# A nanobody against the S1 motif domain of general stress protein 13

The target was the S1 motif domain of general stress protein 13 from Bacillus subtilis.

Target sequence: GSVYTGKVTGLQAYGAFVALDEETQGLVHISEVTHGFVKDINEHLSVGDEVQVKVLAVDEEKGKISLSIR

Starting nanobody, numbered sequentially along the chain: QVQLQESGGGLVQAGGSLRLSCTTSGFTDDFYVLSWFRQAPGEEREFVGEISGVSGRTRYADSVKGRFTISRDNAKNTFYLQMNSLKTEDTAVYYCARMELSFNPLGGSEYDPWGQGTQVTVSS

In silico complex, binder last:
Amino acid sequence: GSVYTGKVTGLQAYGAFVALDEETQGLVHISEVTHGFVKDINEHLSVGDEVQVKVLAVDEEKGKISLSIR
Amino acid sequence: QVQLQESGGGLVQAGGSLRLSCTTSGFTDDFYVLSWFRQAPGEEREFVGEISGVSGRTRYADSVKGRFTISRDNAKNTFYLQMNSLKTEDTAVYYCARMELSFNPLGGSEYDPWGQGTQVTVSS
């Protein structure tokens, strides 16, 4: 449940990479950018944007962090 | 190894409904997207909709929004595409496909694997 402030560091057609700190980064899938349908992630986010994110899932062994902007 | 198999296709009258299934095996985590595509003869494969493994959130192409619903039954390792208010233009071979989420900003992601497809024919 906690909300974190992150910074968008990269964009792909399927989602955005968001840094939570200097060593921690997660992925916001395109379906997690807003409550509505997102056709083109570039119309909603830009590299450098600060966003509020919630952690959906973590796999510490493989270093995977799934995030949501909602 | 990940495998996908579609089923449930058939002939249906316009205005009718049909539910497709995508039976899965070999999924080891939730970091994926399961997507439905369709392809009519002579046309390119078209995105229909998808469901996130992590959140269960769905999204849909504009052409099917409000008529199609994707759902998941974990106990049966199966994803569903519920198609309502079918139109003749929905006639196509329907595929399910899996994309593993890439957590490397310099990497890409592709759909792999794809199912074999199931034919849906909507008659007027």
């Amino acid at each position: 449940g906690s909300v974190y402030t992150g910074k968008v560091t990269g964009l792909q057609a399927y989602g955005a990479f968001v840094a939570l700190d200097e060593e921690t980064q997660g992925l916001v899938h395109i379906s997690e950018v807003t409550h509505g349908f997102v056709k083109d992630i570039n119309e909603h986010l830009s590299v450098g944007d600060e966003v509020q994110v919630k952690v959906l899932a973590v796999d510490e062994e493989k270093g995977k962090i799934s995030l949501s902007i909602r | 190894q990940v495998q996908l198999q579609e089923s449930g296709g058939g002939l249906v009258q316009a205005g009718g409904s049909l539910r497709l299934s995508c039976t899965t095996s070999g999924f080891t985590d939730d970091f994926y997207v399961l997507s439905w595509f369709r392809q009519a003869p002579g046309e390119e494969r078209e995105f229909v909709g998808e469901i996130s493994g992590v959140s269960g959130r769905t999204r849909y192409a504009d052409s099917v929004k409000g008529r199609f619903t994707i759902s998941r039954d974990n106990a049966k390792n199966t994803f569903y595409l519920q198609m309502n208010s079918l139109k003749t233009e929905d006639t196509a071979v329907y595929y399910c496909a899996r994309m593993e989420l890439s957590f490397n900003p310099l990497g890409g992601s592709e759909y792999d694997p794809w199912g074999q497809g199931t034919q849906v024919t909507v008659s007027s």

Every structure and effect on binding described here was a computational prediction, not a measurement.

## CDR2 and the neighbouring CDR1

The first mutant, with leucine in place of Arg57 in the binder's CDR2, was predicted to perform worse than the starting design. Neither could be placed reliably on the target, so contacts offered no explanation. The starting design remained the incumbent, the best design so far.

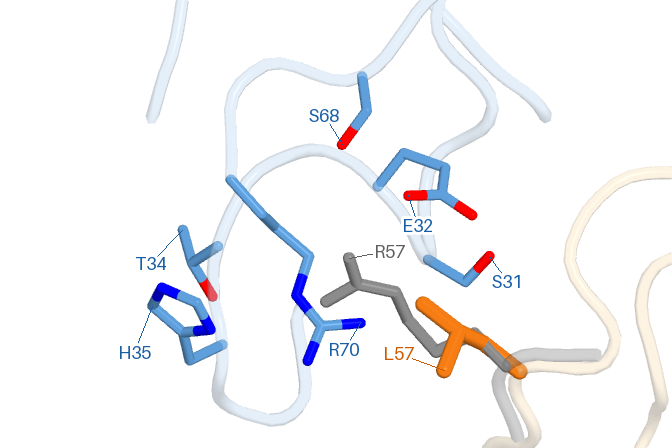
Leucine (new, orange) in place of Arg57 (old, gray), with target residues in blue, including Ser31, Glu32 and Arg70. Throughout, dashed lines are the polar contacts of just the one model drawn; the description keeps to bonds found in a majority of the models.

Tyrosine in place of Ser52, also in CDR2, was modelled as a strongly affinity-enhancing change and gave a new incumbent. A defined complex emerged, with the ring against target His29 and Glu32 and a hydrogen bond to target Ser66. Tyrosine probably supplied a reach and packing surface that serine lacked.

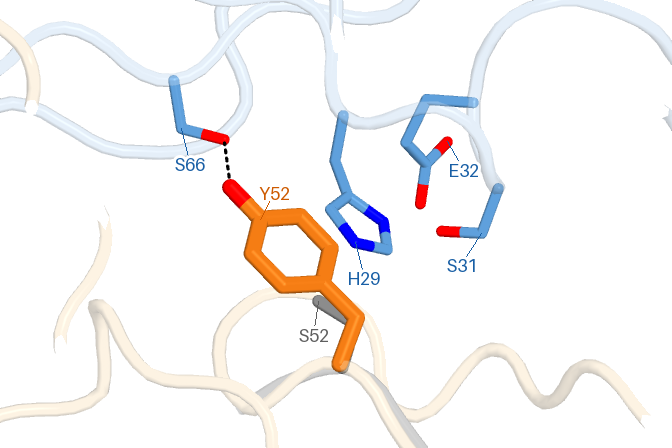
Tyrosine in place of Ser52, with target His29, Glu32 and Ser66.

Histidine in place of Tyr52, with tyrosine in place of Arg59, brought a large loss in predicted affinity and left the binding orientation uncertain. In the incumbent, CDR2's Arg59 had lain against target Ile30, Ser31 and Phe37 and hydrogen-bonded to the target backbone at Val38. Either substitution could have removed an anchor.

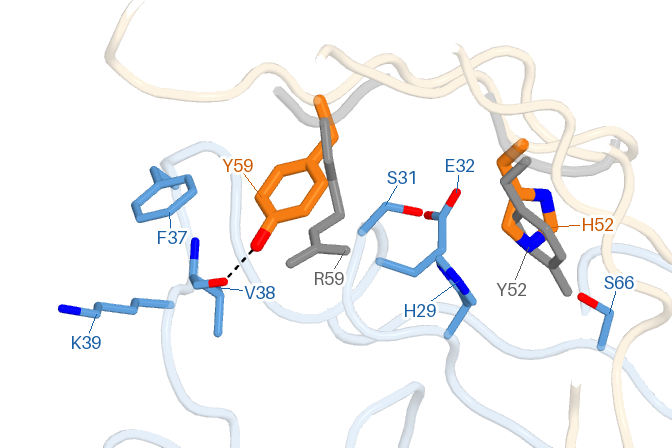
Histidine and tyrosine in place of Tyr52 and Arg59, with target His29, Phe37 and Ser66.

With tyrosine in place of Phe31 in CDR1 and serine in place of Glu50 in CDR2, the nanobody was modelled as a severely compromised binder, lacking a credible placement. Phe31 had rested on target Ala57, Asp59, Lys64 and Ser66, whereas Glu50 only grazed target His29 and Ile30. The added hydroxyl may have fitted poorly, but neither substitution was tested alone.

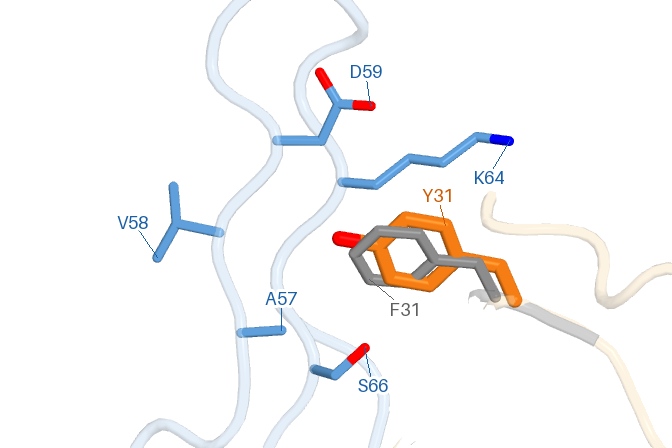
Tyrosine in place of Phe31, with target Ala57, Asp59, Lys64 and Ser66.

## Around target His29, Tyr14 and Phe17

For leucine in place of Tyr52, with lysine and alanine in place of CDR3's Glu100 and Ser109, binding was expected to fall. Leucine kept the packing against target His29 and Glu32 but could not hydrogen-bond to Ser66. The charge reversal removed a salt bridge to target Lys64, while alanine still met target Tyr14. Either lost polar link may have mattered, although contacts also shifted elsewhere.

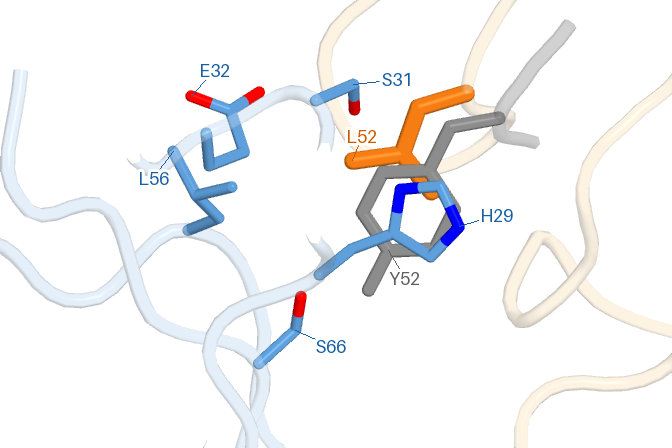
Leucine in place of Tyr52, with target His29, Glu32 and Ser66.

A CDR3 mutant with aspartate in place of Ser102 and threonine in place of Asn104 was predicted to perform on par with the incumbent, which stayed. Position 102 kept its backbone hydrogen bond to target Tyr14, and position 104 still only brushed the target around Phe17. Neither side chain appeared to contribute much.

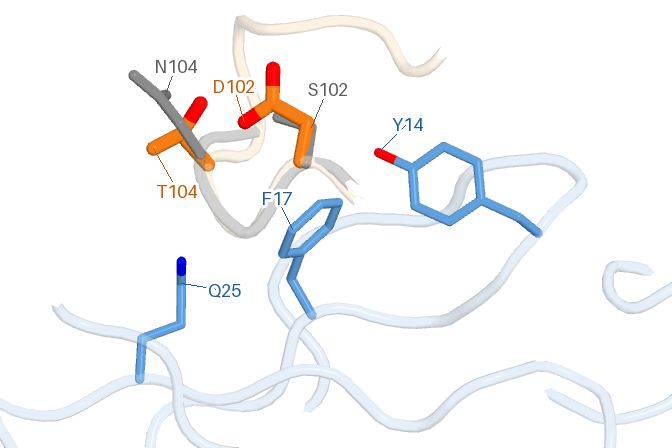
Aspartate and threonine in place of Ser102 and Asn104, with target Tyr14, Phe17 and Gln25.

Histidine in place of Val33, leucine in place of Arg57 and isoleucine in place of Pro105 together enhanced predicted affinity, and all three entered the incumbent. In CDR1, histidine added a hydrogen bond to target His29, where valine had only packed. In CDR3, isoleucine kept proline's contact with target Phe17 and traded Gln25 for Gly10 and Gln12, gaining a backbone hydrogen bond to the latter. Leucine gave up a salt bridge to target Glu32 but removed a positive charge near target Arg70. No single substitution could be credited.

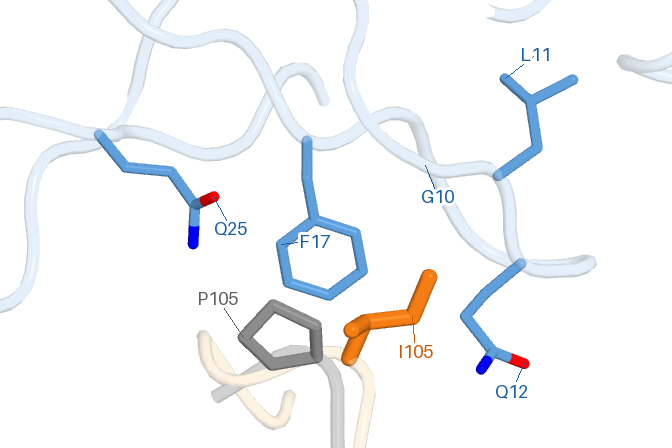
Isoleucine in place of Pro105, with target Gly10, Gln12 and Phe17.

Tryptophan in place of Ile105, with isoleucine in place of Ser109, gave a large loss in computed affinity. Tryptophan retained the backbone bond but no longer packed against target Gly10 and Gln12, while position 109 stayed on target Tyr14. Binder Asp29 lost its salt bridge to target Lys64, and binder His33 its packing against target His29, suggesting that the extra bulk had disturbed the wider fit.

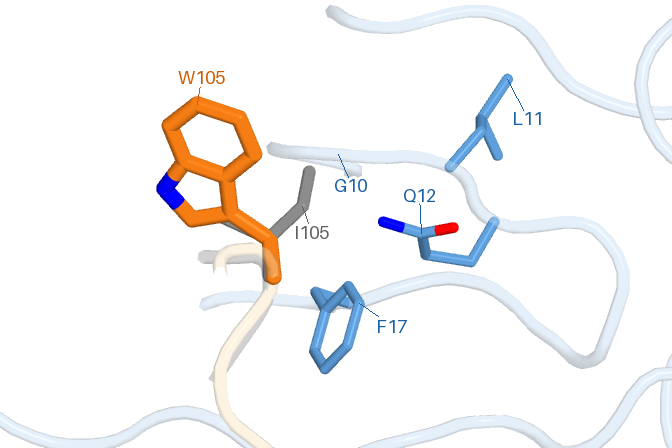
Tryptophan in place of Ile105, with target Gly10, Gln12 and Phe17.

The mutant with phenylalanine in place of Tyr52 and aspartate in place of Ile105 behaved in the prediction as a compromised binder. Phenylalanine preserved the ring contacts but lacked the hydroxyl that bonded to target Ser66. Aspartate kept only target Phe17 of isoleucine's partners. Both losses were plausible causes.

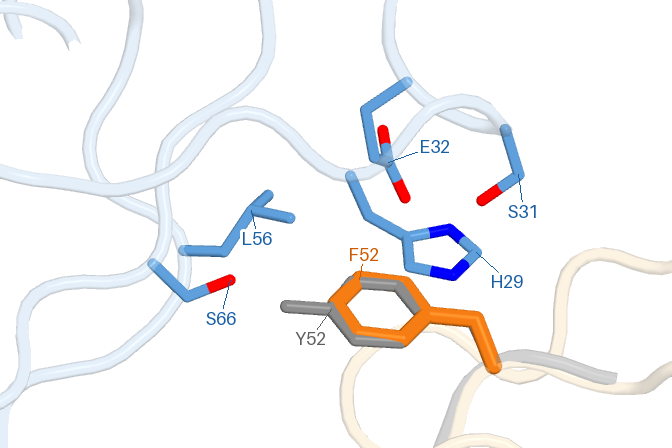
Phenylalanine in place of Tyr52, with target His29, Glu32 and Ser66.

## The loop bearing target Ser31 and Glu32

For arginine in place of Leu57 and glycine in place of Ile105, binding was expected to rise, and this mutant became the incumbent. Leucine had simply packed against target Ser31 and Arg70; arginine regained the salt bridge to target Glu32 and hydrogen-bonded to the backbone of Ser31. Glycine scarcely reached target Phe17, so isoleucine's contacts appeared dispensable. Binder Phe103 also gained packing against target Ser66.

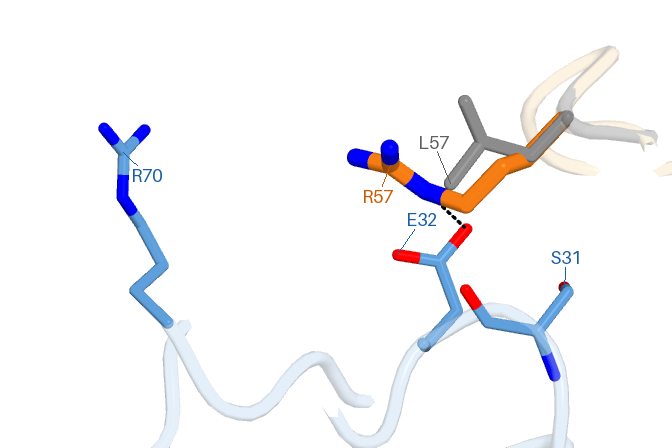
Arginine in place of Leu57, with target Ser31, Glu32 and Arg70.

With serine in place of Tyr52 and proline in place of Gly105, the nanobody was predicted to perform far worse than the incumbent, and no dependable complex formed. It differed from the starting design only by His33, which apparently could not secure the interface alone. Loss of the tyrosine's packing and hydrogen bond was the likelier cause.

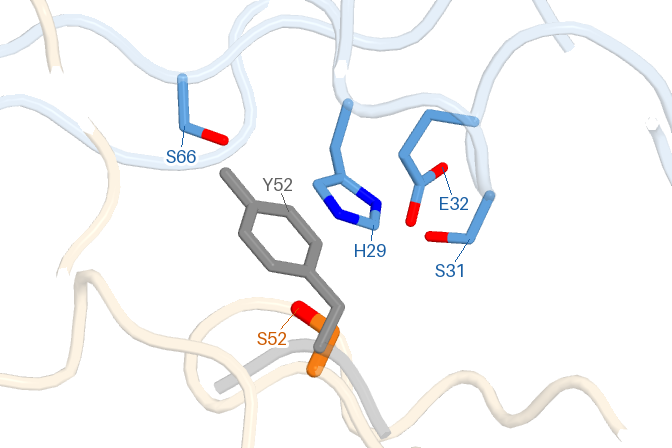
Serine in place of Tyr52, with target His29, Glu32 and Ser66.

Serine in place of Arg57, with glycine in place of Ser109, was computed to be affinity-neutral and was not retained. The new serine hydrogen-bonded to target Glu32 and Arg70, perhaps compensating for the lost salt bridge, since a hydroxyl can pair with either charge. Glycine kept only slight contact with target Tyr14.

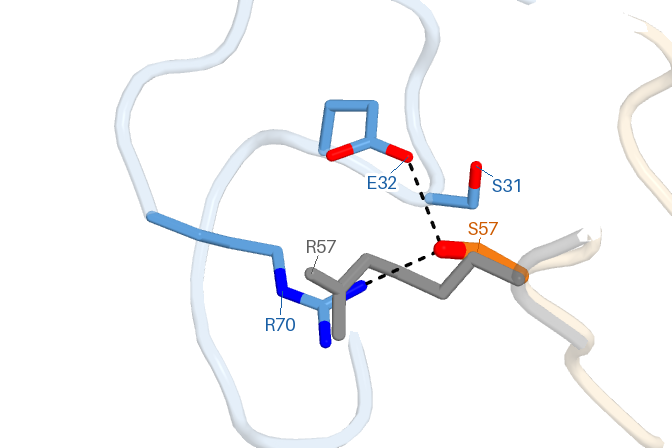
Serine in place of Arg57, with target Ser31, Glu32 and Arg70.

Leucine in place of Arg57, made alone on this incumbent, produced a loss in predicted affinity. It lay against target Ser31 and Arg70 without arginine's salt bridge or hydrogen bond, and binder His33, Arg59 and Phe103 each lost some packing. Together with the serine mutant, this suggested that the charged patch wanted a polar partner, though not necessarily a positive one.

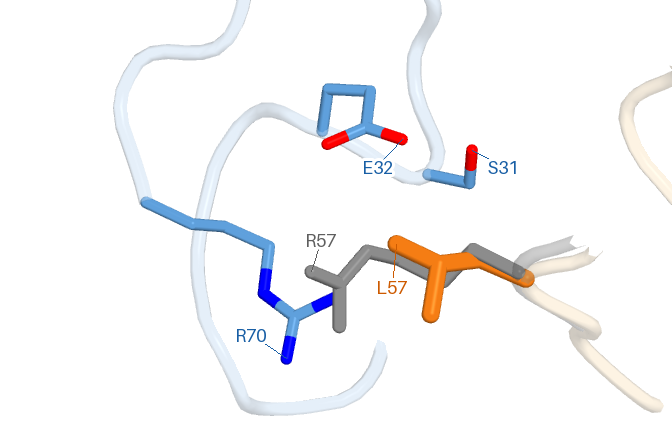
Leucine in place of Arg57, with target Ser31, Glu32 and Arg70.

## The CDR3 contact surface

The mutant with threonine in place of Asn104 and proline in place of Gly105 was modelled as equivalent to the incumbent, which stayed. Proline made fuller contact with target Phe17, threonine remained peripheral, and binder Phe103 lost its backbone hydrogen bond to target Gln25. Glycine therefore seemed inessential.

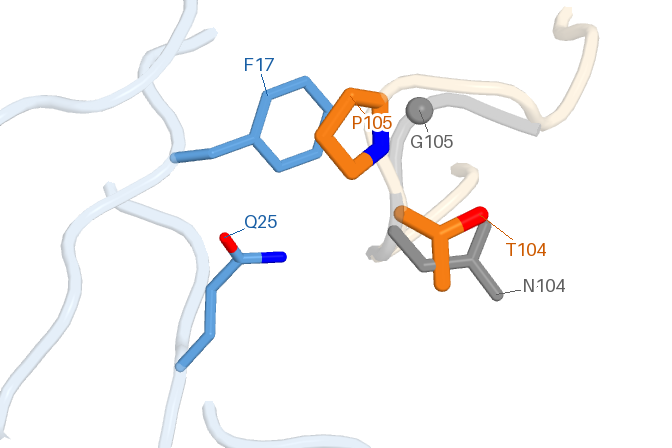
Threonine and proline in place of Asn104 and Gly105, with target Phe17 and Gln25.

For serine in place of Asp29, valine in place of His33 and aspartate in place of Ser102, binding was expected to fall sharply. These respectively removed the salt bridges to target Lys62 and Lys64, the hydrogen bond to target His29 and the backbone bond to target Tyr14. Because Asp102 had been tolerated earlier, the CDR1 substitutions were the stronger suspects.

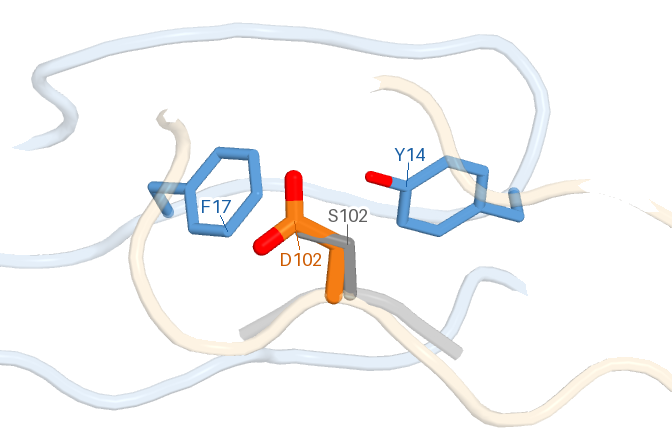
Aspartate in place of Ser102, with target Tyr14 and Phe17.

Arginine in place of Ser55, tyrosine in place of Asn104 and methionine in place of Gly105 brought a large computed loss in affinity, with no trustworthy placement. CDR2's Ser55 had hydrogen-bonded to target Glu32, while the other two had only skimmed the surface near target Phe17. All three residues grew, so crowding was possible, but the contacts could not establish it.

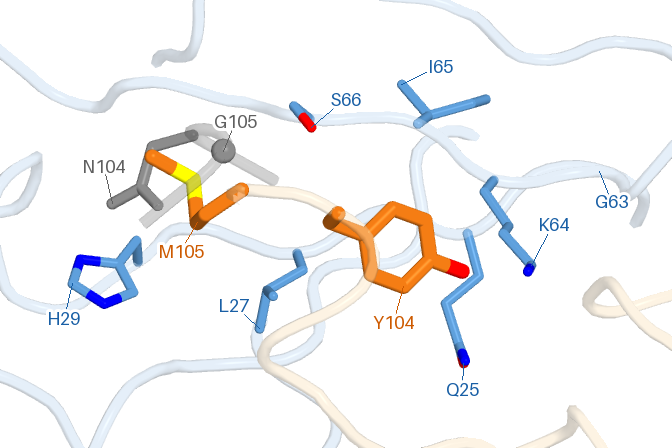
Tyrosine and methionine in place of Asn104 and Gly105, with the old binder laid onto the new pose beside target Gln25, Leu27 and Lys64.

A mutant with aspartate in place of both Ser102 and Ser109 was predicted to match the incumbent and was not carried forward. The backbone bond from position 102 to target Tyr14 survived, while position 109 loosened its contact with that residue. This edge seemed to tolerate negative charge without benefiting from it.

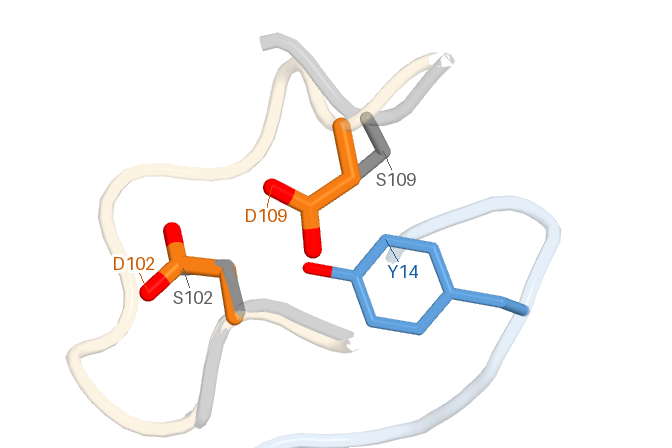
Aspartate in place of both Ser102 and Ser109, with target Tyr14.

## Between target His29 and Ser66

Leucine in place of Tyr52, with no accompanying substitution, was modelled as an affinity-reducing change. Packing against target His29 and Glu32 persisted, but the hydrogen bond to target Ser66 vanished, as did binder Asp29's salt bridge to target Lys62. Hydrophobic bulk apparently replaced only part of what the ring and hydroxyl had supplied.

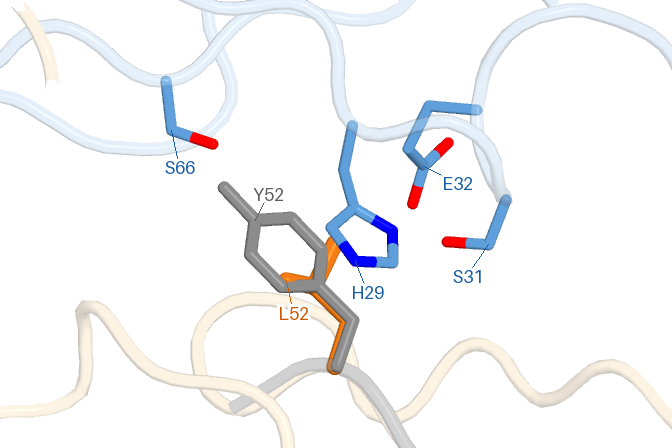
Leucine in place of Tyr52, with target His29, Glu32 and Ser66.

## The whole interface

The best design carried histidine in place of Val33, tyrosine in place of Ser52 and glycine in place of Pro105. It was predicted to bind far better than the starting nanobody, with moderate confidence in the modelled interface.

Final sequence: QVQLQESGGGLVQAGGSLRLSCTTSGFTDDFYHLSWFRQAPGEEREFVGEIYGVSGRTRYADSVKGRFTISRDNAKNTFYLQMNSLKTEDTAVYYCARMELSFNGLGGSEYDPWGQGTQVTVSS

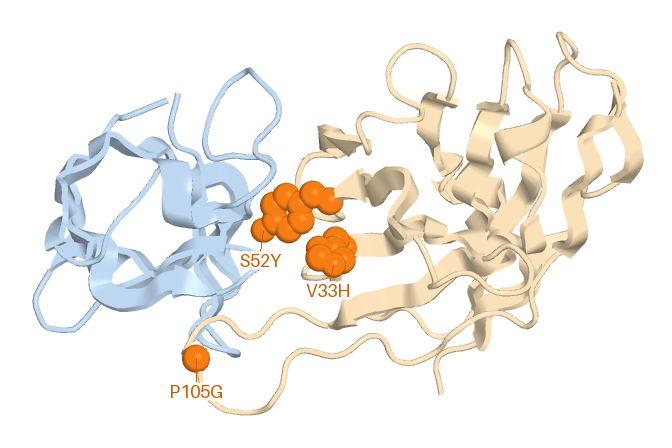
The final complex, with the target pale blue, the binder pale orange and the side chains that differ from the start as orange spheres.

Above all, the predictions favored tyrosine at binder position 52, with a ring for target His29 and Glu32 and a hydroxyl for target Ser66. At position 57 they favored a polar partner for target Glu32: arginine or, in one combination, serine.

Support for other positions came from combined substitutions. It pointed to an acid at binder position 29 facing target Lys62 and Lys64, phenylalanine at 31, hydrogen-bonding histidine at 33, and arginine at 59 lying along target Phe37. Binder Met99, Leu101 and Phe103 together provided hydrophobic packing around target Tyr14 and Leu27, but were never varied.

Binder positions 102, 104, 105 and 109 accepted several small or modest side chains. The predictions disfavored combinations that put bulky aromatics at 104 or 105, leucine in place of Arg57 on its own, and every mutant that gave up Tyr52.